The binder covered a patch of glutaredoxin from Micrococcaceae where a strand runs into a loop, presenting a phenylalanine and a tryptophan side by side. Nearby loops added a histidine and a pair of glutamates.

Target sequence: MSEHNASTGEPGKSEKPEEPWSTGLVLVTRPDCHLCAEARNVVVRVTDELGTSWSEVSISDHAELLERFAEEVPVLLIDGVQRDFWTIDEGRLRRLLA

Starting antibody Fv: VH: QVQLQESGPGLVKPSETLSLTCTVSGFSISKGSWHWVRQAPGKGLEWLGVILGSGNTKYNTPFTSRLTISVDTSKNQFSLKLSSVTAADTAVYYCARSKGLILIHWGQGTLVTVSS VL: EIVLTQSPDFQSVTPKEKVTITCRASQSIGIYLHWYQQKPDQSPKLLIKHASTLQSGIPSRFSGSGSGTDFTLTINSLEAEDAATYYCQQSWTSQLTFGQGTKLEIK

A model of the two together, with the target as the first chain:
Amino acid sequence: MSEHNASTGEPGKSEKPEEPWSTGLVLVTRPDCHLCAEARNVVVRVTDELGTSWSEVSISDHAELLERFAEEVPVLLIDGVQRDFWTIDEGRLRRLLA
Amino acid sequence: QVQLQESGPGLVKPSETLSLTCTVSGFSISKGSWHWVRQAPGKGLEWLGVILGSGNTKYNTPFTSRLTISVDTSKNQFSLKLSSVTAADTAVYYCARSKGLILIHWGQGTLVTVSS
Amino acid sequence: EIVLTQSPDFQSVTPKEKVTITCRASQSIGIYLHWYQQKPDQSPKLLIKHASTLQSGIPSRFSGSGSGTDFTLTINSLEAEDAATYYCQQSWTSQLTFGQGTKLEIK
């Protein structure tokens, strides 16, 4: 990575939504995680049904997520707010996305 | 060394609220996963719920309407409130710390008797 | 809800004998099964995590095995201090459950 990464602030660009987890439905996971695998299944099932976009990010790729969530993964974020963790409740997720 | 200690009244009247506190030493409560487990006399262990240092909770399903777990990071404590108690809630109550949802540190337990 | 059924409920055994306790899960839980020992009037103590990983400080006469739905705790050459109630616990989901317990007494 080049030394000028610190200059990524372009004119007119908001600094708040730069992280992939700050907007939308995001599942935060780690490698080798059985709860993460089941949480992914729930998210896929609900989002396929409802037509909702989602993404996955790993704490292994983001030091700030590791610091916040190391003991809590998988974490379900909606617009950057933690709404569920560990075992994701499918009914609750449907209600949150409705 | 992580230590957990339960405290609170040992006698609670039916229909009232059971209230317990767990004081944690040797570890920051903000960085852990903190559980309540109970054991009725002569019976097995029953998981009640968990609170993360962040304040996020999960409760055992039958208790979702009566149970509140909270954390006070300034005192390094977490607490339990169980409303509308009956004799069936008489038990030894344990606080515990988990890692990976495995209960690795336990308090000594405190007996709470529900009796008029 | 994942139900864990232990067998036997109670066993009276002679010192130095081999003891086997089983835990059966109502669905597959992989290796996410843990064993605890509870001596009279004491808190539970973790013995084995993830089916077979012996905790530091636990005597090597304790061992665990199994995966999926069938799990076993074994005590080779029982000692008097092993008189206790033993519980299995699953962490396959965040709704933690325990087996009903197996009480061991020494003859």
């Amino acid at each position: 990575m080049s030394e000028h990464n610190a200059s990524t602030g372009e004119p007119g660009k908001s600094e708040k939504p730069e992280e992939p987890w700050s907007t939308g439905l995001v599942l935060v996971t780690r490698p080798d995680c059985h709860l993460c695998a089941e949480a992914r299944n729930v998210v896929v099932r609900v989002t396929d049904e409802l037509g909702t976009s989602w993404s996955e990010v790993s704490i292994s790729d983001h030091a700030e997520l590791l610091e916040r969530f190391a003991e809590e993964v998988p974490v379900l974020l909606i617009d950057g707010v933690q709404r569920d963790f560990w075992t994701i409740d499918e009914g609750r997720l449907r209600r949150l996305l409705a | 060394q992580v230590q957990l200690q339960e405290s609170g009244p040992g006698l609670v009247k039916p229909s009232e609220t059971l209230s317990l506190t767990c004081t944690v030493s040797g570890f920051s409560i903000s960085k852990g996963s903190w559980h309540w487990v109970r054991q009725a006399p002569g019976k097995g262990l029953e998981w009640l719920g968990v609170i993360l240092g962040s304040g996020n909770t999960k409760y055992n399903t039958p208790f979702t309407s009566r149970l509140t777990i909270s954390v006070d990071t300034s005192k390094n404590q977490f607490s339990l409130k169980l409303s509308s108690v009956t004799a069936a809630d008489t038990a030894v109550y344990y606080c515990a710390r988990s890692k990976g949802l495995i209960l690795i540190h336990w308090g000594q337990g405190t007996l709470v008797t529900v009796s008029s | 809800e994942i139900v864990l059924t232990q067998s036997p409920d109670f066993q009276s055994v002679t010192p130095k004998e081999k003891v086997t306790i089983t835990c059966r899960a109502s669905q597959s839980i992989g290796i996410y099964l843990h064993w605890y020992q509870q001596k009279p009037d004491q808190s539970p103590k973790l013995l084995i995590k993830h089916a077979s990983t012996l905790q530091s400080g636990i005597p090597s006469r304790f061992s665990g095995s199994g995966s999926g739905t069938d799990f076993t705790l074994t005590i080779n050459s029982l000692e008097a201090e092993d008189a206790a109630t033993y519980y299995c616990q699953q962490s396959w989901t965040s709704q933690l459950t325990f087996g009903q317990g197996t009480k061991l007494e020494i003859k």

Every structure and every effect on binding described here came from computation, with no experiment behind it. Residues are numbered sequentially along each chain. Binder residues carry VH or VL, and those without a prefix belong to the target.

At the start, VH S33, VH V50, VH L52, VH L101 and VL S94 gathered around the target's W86. The second VH loop, CDR-H2, covered F85 and reached D84, while the VL loops met H34. Each round edited the baseline, the best design up to that point, and was judged against it.

## Round 1

VH V50F enlarged a valine that rested against W86, and VH K99R replaced a CDR-H3 lysine that only grazed E71. The predicted verdict was strongly destabilizing for binding. The complex could not be modelled reliably, leaving no new contacts to read. Crowding near W86 was plausible, but the edits were not separated.

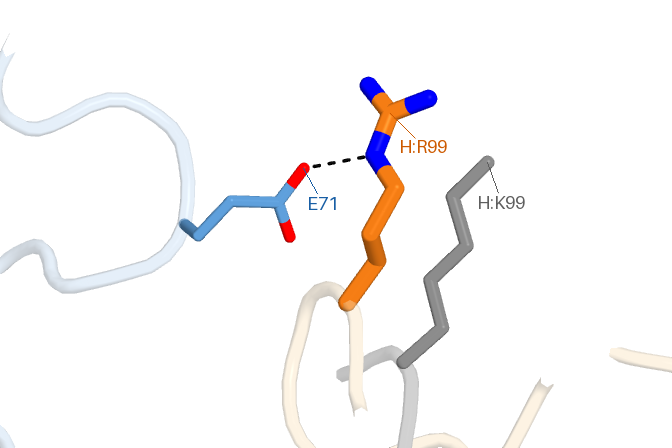
VH K99R near target E71, with the old side chain gray, the new one orange and the target blue, as in all close-ups. These views use one predicted model apiece and draw its polar contacts as dashes; some don't hold up in repeat predictions, and the text doesn't count them.

## Round 2

VH V50I added a methyl group beside W86. VH K58Y replaced a lysine that formed a salt bridge with D84, lay against F85 and hydrogen-bonded to the backbone of F85 and T87. With these edits, the modelled association seemed to deteriorate sharply. No dependable pose emerged. Tyrosine cannot keep a salt bridge, though either edit could have been responsible.

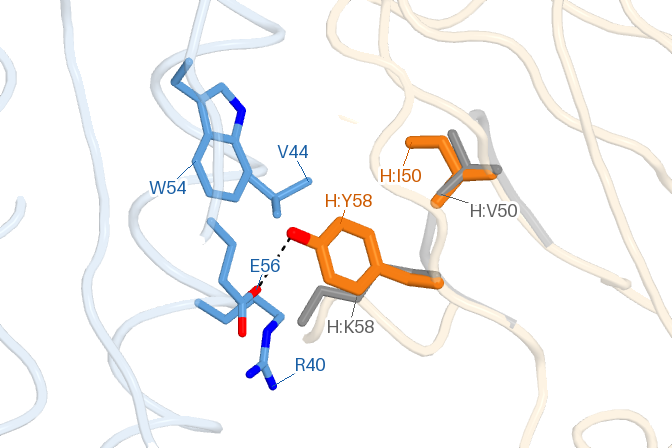
VH K58Y and VH V50I, with the old binder laid onto the new pose, and target R40, V44, W54 and E56.

## Round 3

VH L101Y and VL S94R changed residues that both touched W86, the serine also hydrogen-bonding to T87. The pair was expected to lower affinity greatly. The binder's placement became uncertain, perhaps because the larger side chains could not both fit around the tryptophan.

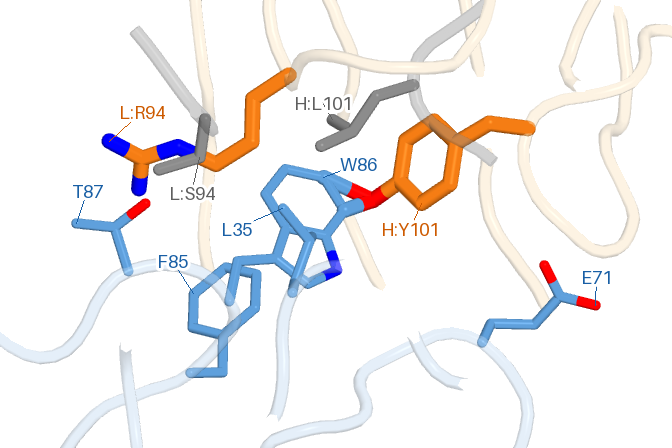
VL S94R and VH L101Y with target L35, E71, F85, W86 and T87.

## Round 4

VH L101Y, at the leucine beside W86, now came with VL S94T, a smaller change to the serine that held T87. Predicted binding weakened greatly.

The tyrosine reached H34, L35 and W86 and hydrogen-bonded to the V73 backbone, and VH H35 met W86. However, VL T94 lacked the serine's backbone hydrogen bond to T87, and VH L52 left W86. The added contacts may have cost a better fit elsewhere.

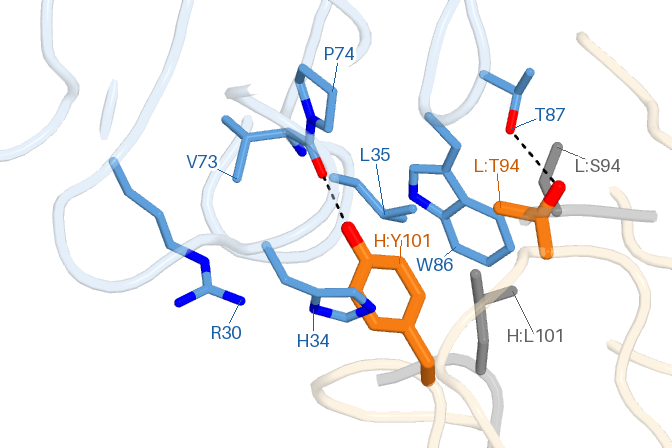
VH L101Y and VL S94T with target H34, L35, V73, W86 and T87.

## Round 5

VH V50Y alone replaced the valine against W86. The computed verdict was severely destabilizing for binding. No trustworthy pose remained to inspect, but the isolated edit suggested that this position had too little room for an aromatic ring, consistent with round 1.

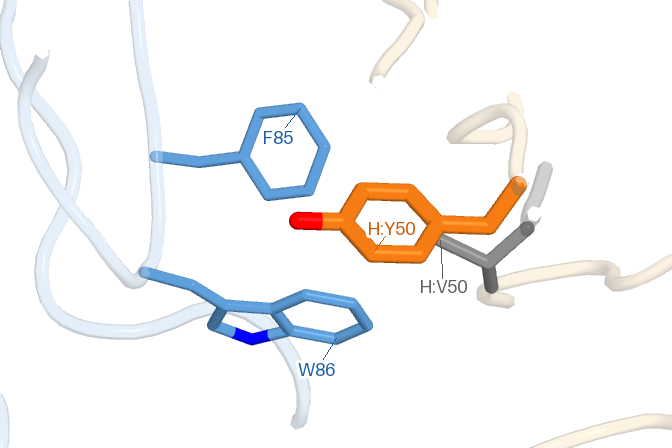
VH V50Y with target F85 and W86.

## Round 6

VH N56R replaced an asparagine lying against F85, while VL S94T again altered the serine at W86 and T87. The modelled association seemed to deteriorate badly.

The arginine touched Q82 and F85 but brought its positive charge close to R92. The threonine reached L35 yet again lacked the backbone bond to T87, and VH S33 lost W86. Repulsion, the missing bond or both could have explained the drop.

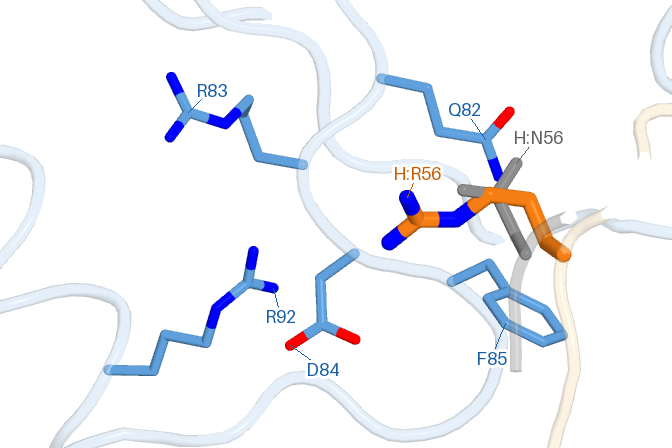
VH N56R with target Q82, R83, D84, F85 and R92.

## Round 7

VH K31R changed a lysine at the fringe of E71, and VL Y32A removed a ring that leaned on H34. The edits were expected to leave affinity about intact, so the starting design remained the baseline. The arginine still only brushed E71, and the alanine scarcely reached H34, suggesting that the tyrosine's contact was dispensable.

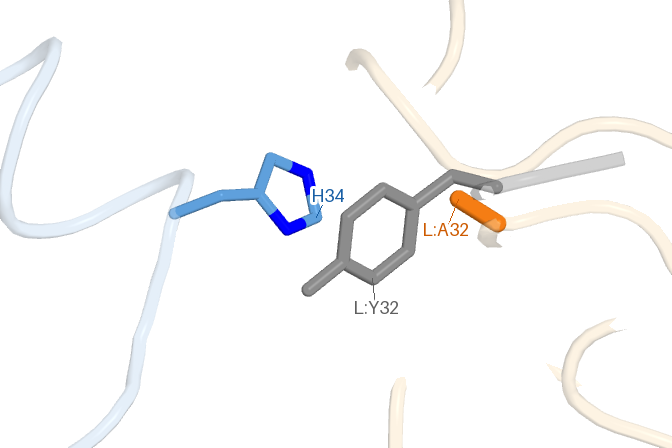
VL Y32A with target H34.

## Round 8

VH S33I put a branched hydrocarbon in place of a small polar CDR-H1 residue touching W86. Predicted binding improved, and the edit entered the baseline.

The isoleucine contacted both W86 and E71, and the backbone of VH G100 gained a hydrogen bond to E71. Fuller nonpolar packing and that bond apparently outweighed losing the VH L52 contact with W86 and the VL S94 backbone bond to T87. The latter loss was therefore unlikely to explain rounds 4 and 6 by itself.

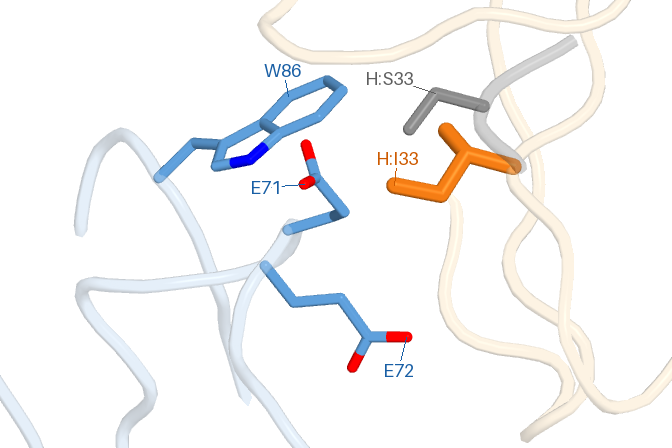
VH S33I with target E71, E72 and W86.

## Round 9

VH G100A added a methyl to the glycine whose backbone bonded to E71, and VL Y32F took the hydroxyl off the ring against H34. The prediction judged the pair destabilizing for binding, and it was dropped. Both interactions survived, so the contacts did not explain the loss.

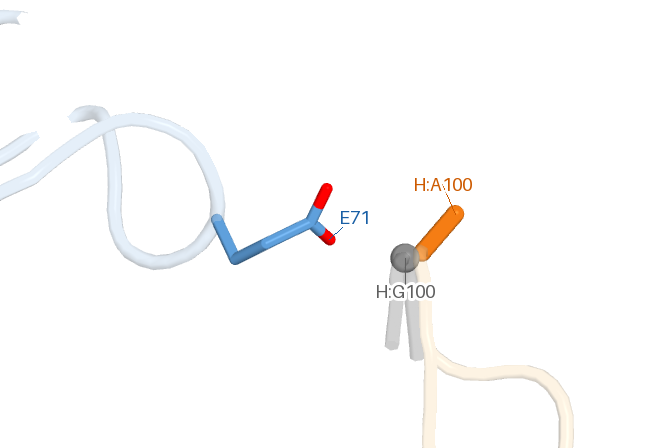
VH G100A with target E71.

## Round 10

VH S54R replaced a serine hydrogen-bonded to Q82. VL W92L shrank a tryptophan that met H34 through both packing and a backbone hydrogen bond. The modelled association seemed to hold, and the baseline stayed.

The arginine kept the Q82 bond and added a salt bridge to E72. The leucine retained only the backbone bond to H34, and VH N56 lost its hydrogen bond to Q82. Gains and losses may have cancelled.

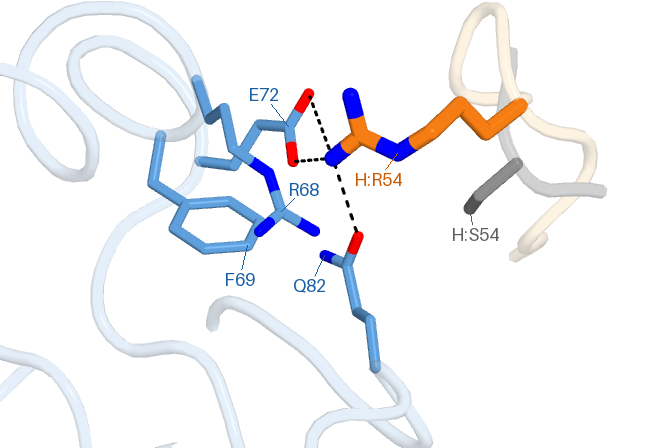
VH S54R with target R68, F69, E72 and Q82.

## Round 11

VH I33W enlarged the isoleucine touching E71 and W86, and VL Y32L replaced the tyrosine at H34. Together they were expected to lower affinity steeply. The binder could not be placed with confidence. Because the tyrosine ring had seemed expendable in round 7, an oversized tryptophan was the likelier cause, though it was never tested alone.

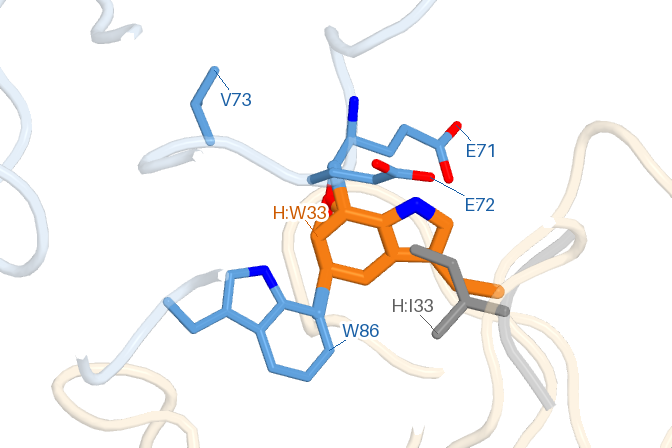
VH I33W with target E71, E72, V73 and W86.

## Round 12

VH G100I and VL S91Y enlarged small residues whose backbones hydrogen-bonded to E71 and H34, respectively. Predicted binding held steady, and neither edit was kept.

The isoleucine traded the E71 bond for packing against that glutamate, while the tyrosine kept its backbone bond and added contact with H34. This may have been an even exchange, and it argued against simple crowding in round 9.

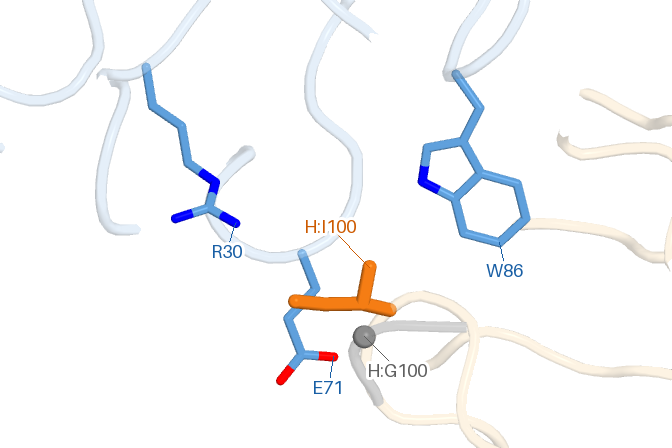
VH G100I with target R30, E71 and W86.

## Round 13

VH L52D put a carboxylate where leucine had touched E72 and F85. The computed verdict was neutral for binding, leaving the baseline unchanged.

The aspartate stayed against F85 and hydrogen-bonded to Q82. Around it, VH I33 gained F85, VH H35 gained W86, and VH N56 exchanged its Q82 bond for contact with R83. VH I33 and VH G100 both let go of E71. The interface apparently absorbed the charge by rearranging.

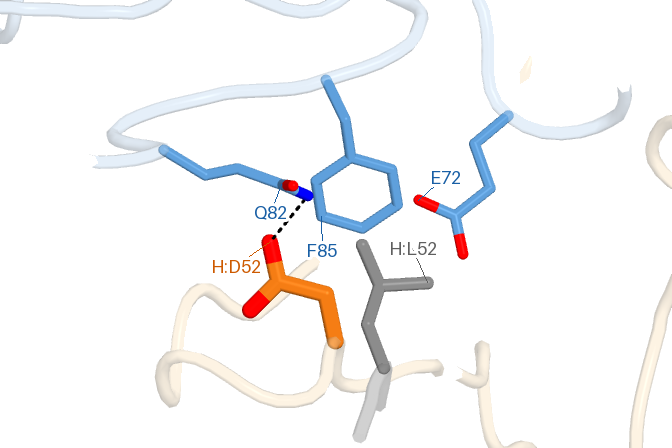
VH L52D with target E72, Q82 and F85.

## Round 14

VH K99R changed a lysine that by now rested against E71, and VH L101K replaced the leucine on W86. The modelled association seemed to improve, and both edits joined the baseline.

The arginine added a salt bridge to E71, while the new lysine kept contact with W86, presumably through its hydrocarbon stem. VH N56 gained R83, and VL S91 lost its backbone bond to H34. Positive charge probably suited this acidic part of the target, although neither edit was isolated. The result also pointed toward VH V50F as the trouble in round 1.

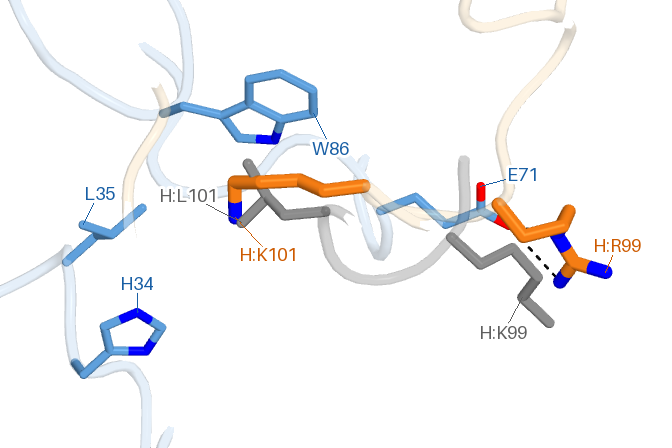
VH L101K and VH K99R with target H34, L35, E71 and W86.

## Round 15

VH S54N altered the serine bonded to Q82. VH N56L replaced an asparagine that lay along Q82, R83 and F85 and hydrogen-bonded to the Q82 backbone. The edits were expected to raise affinity, and both were carried forward.

VH N54 maintained the hydrogen bond to Q82. VH L56 covered the same stretch of strand without the backbone bond, and VH K58 now sat near the like charge of R92. A nonpolar partner may have suited F85 better, but the gain belonged to the pair.

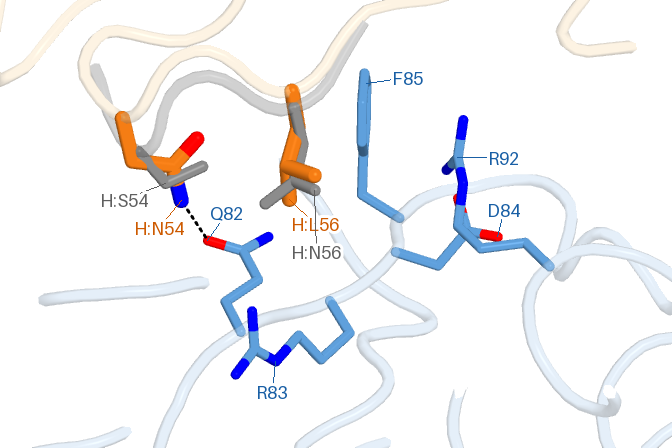
VH N56L and VH S54N with target Q82, R83, D84, F85 and R92.

## Round 16

VH K58M removed the charge from the lysine that paired with D84, bonded to the F85 and T87 backbone and sat near R92. Predicted binding held steady, and the lysine stayed in the baseline.

Methionine gave up the polar interactions but nestled against F85 and W86. Nonpolar contact and relief from repulsion plausibly made up the difference.

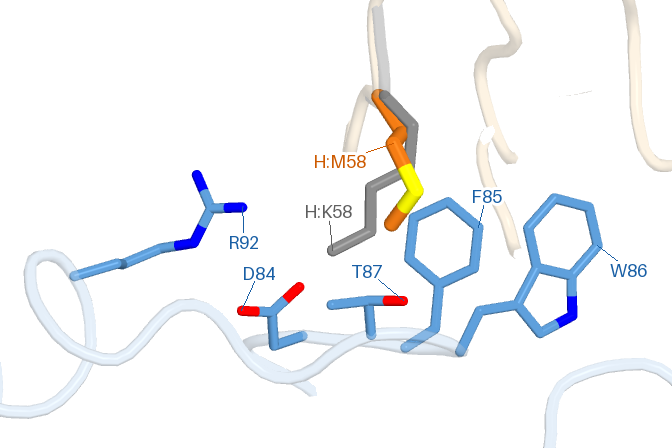
VH K58M with target D84, F85, W86, T87 and R92.

## Round 17

VH L56F put an aromatic ring in place of the leucine spanning Q82, R83 and F85. The predicted verdict was strongly destabilizing for binding. The phenylalanine touched only Q82, and VH V50 lost the contact it had acquired with F85. A rigid, flat ring apparently could not follow the surface that leucine had fitted.

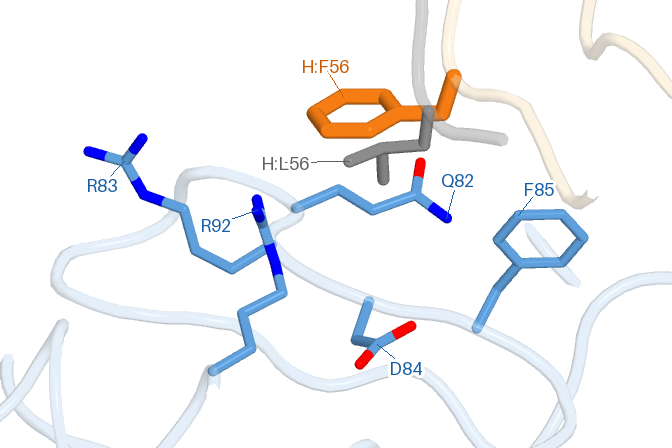
VH L56F with target Q82, R83, D84, F85 and R92.

## Round 18

VH V50T introduced a hydroxyl at the valine touching F85 and W86, and VH L56D put a charge at the leucine along the strand. The modelled association seemed to deteriorate greatly, and neither edit was kept.

The threonine retained only W86 and the aspartate only F85. VH K58 was no longer close to R92, but any relief was probably outweighed by thinner, more polar coverage of the aromatic patch.

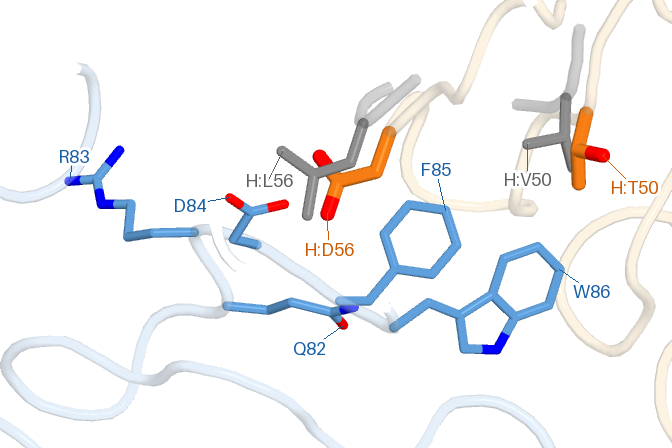
VH L56D and VH V50T with target Q82, R83, D84, F85 and W86.

## What the predictions favored

The best design came from round 15 and carried VH S33I, VH S54N, VH N56L, VH K99R and VH L101K, with VL unchanged. It was predicted to bind far better than the start, and its interface was modelled with confidence.

Final design: VH: QVQLQESGPGLVKPSETLSLTCTVSGFSISKGIWHWVRQAPGKGLEWLGVILGNGLTKYNTPFTSRLTISVDTSKNQFSLKLSSVTAADTAVYYCARSRGKILIHWGQGTLVTVSS VL: EIVLTQSPDFQSVTPKEKVTITCRASQSIGIYLHWYQQKPDQSPKLLIKHASTLQSGIPSRFSGSGSGTDFTLTINSLEAEDAATYYCQQSWTSQLTFGQGTKLEIK

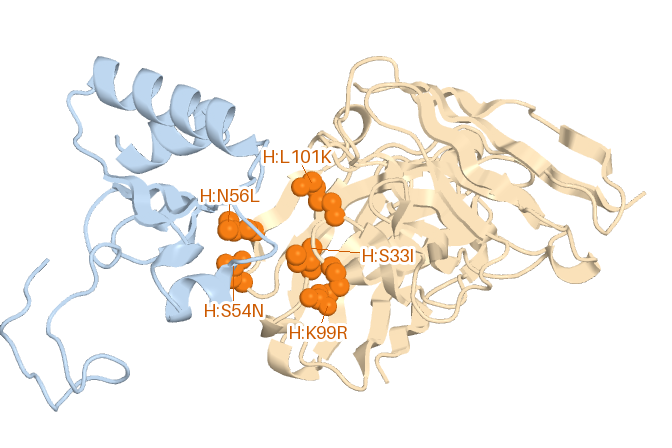
The whole final complex, with the target pale blue, the binder pale orange and side chains that differ from the start as orange spheres.

The predictions favored medium-sized aliphatic side chains around the target's F85 and W86: VH I33, VH V50 and VH L56. Beside this core, they favored the positive pair of VH R99, salt-bridged to E71, and VH K101, against W86. Hydrogen bonds from VH N54 to Q82, the VH G100 backbone to E71 and the small VL S94 to T87 completed the arrangement. VH L52, VH K58 and the VL residues around H34 tolerated some replacements without clear gain.

The main thing to avoid was bulk near the aromatic pair. Single edits showed this for rings replacing VH V50 and VH L56, and paired edits suggested it for VH I33W, VH L101Y and enlargements of VL S94. Making VH V50 and VH L56 polar together was also strongly disfavored. In these models, the target rewarded a close nonpolar fit over F85 and W86, with complementary charge toward E71.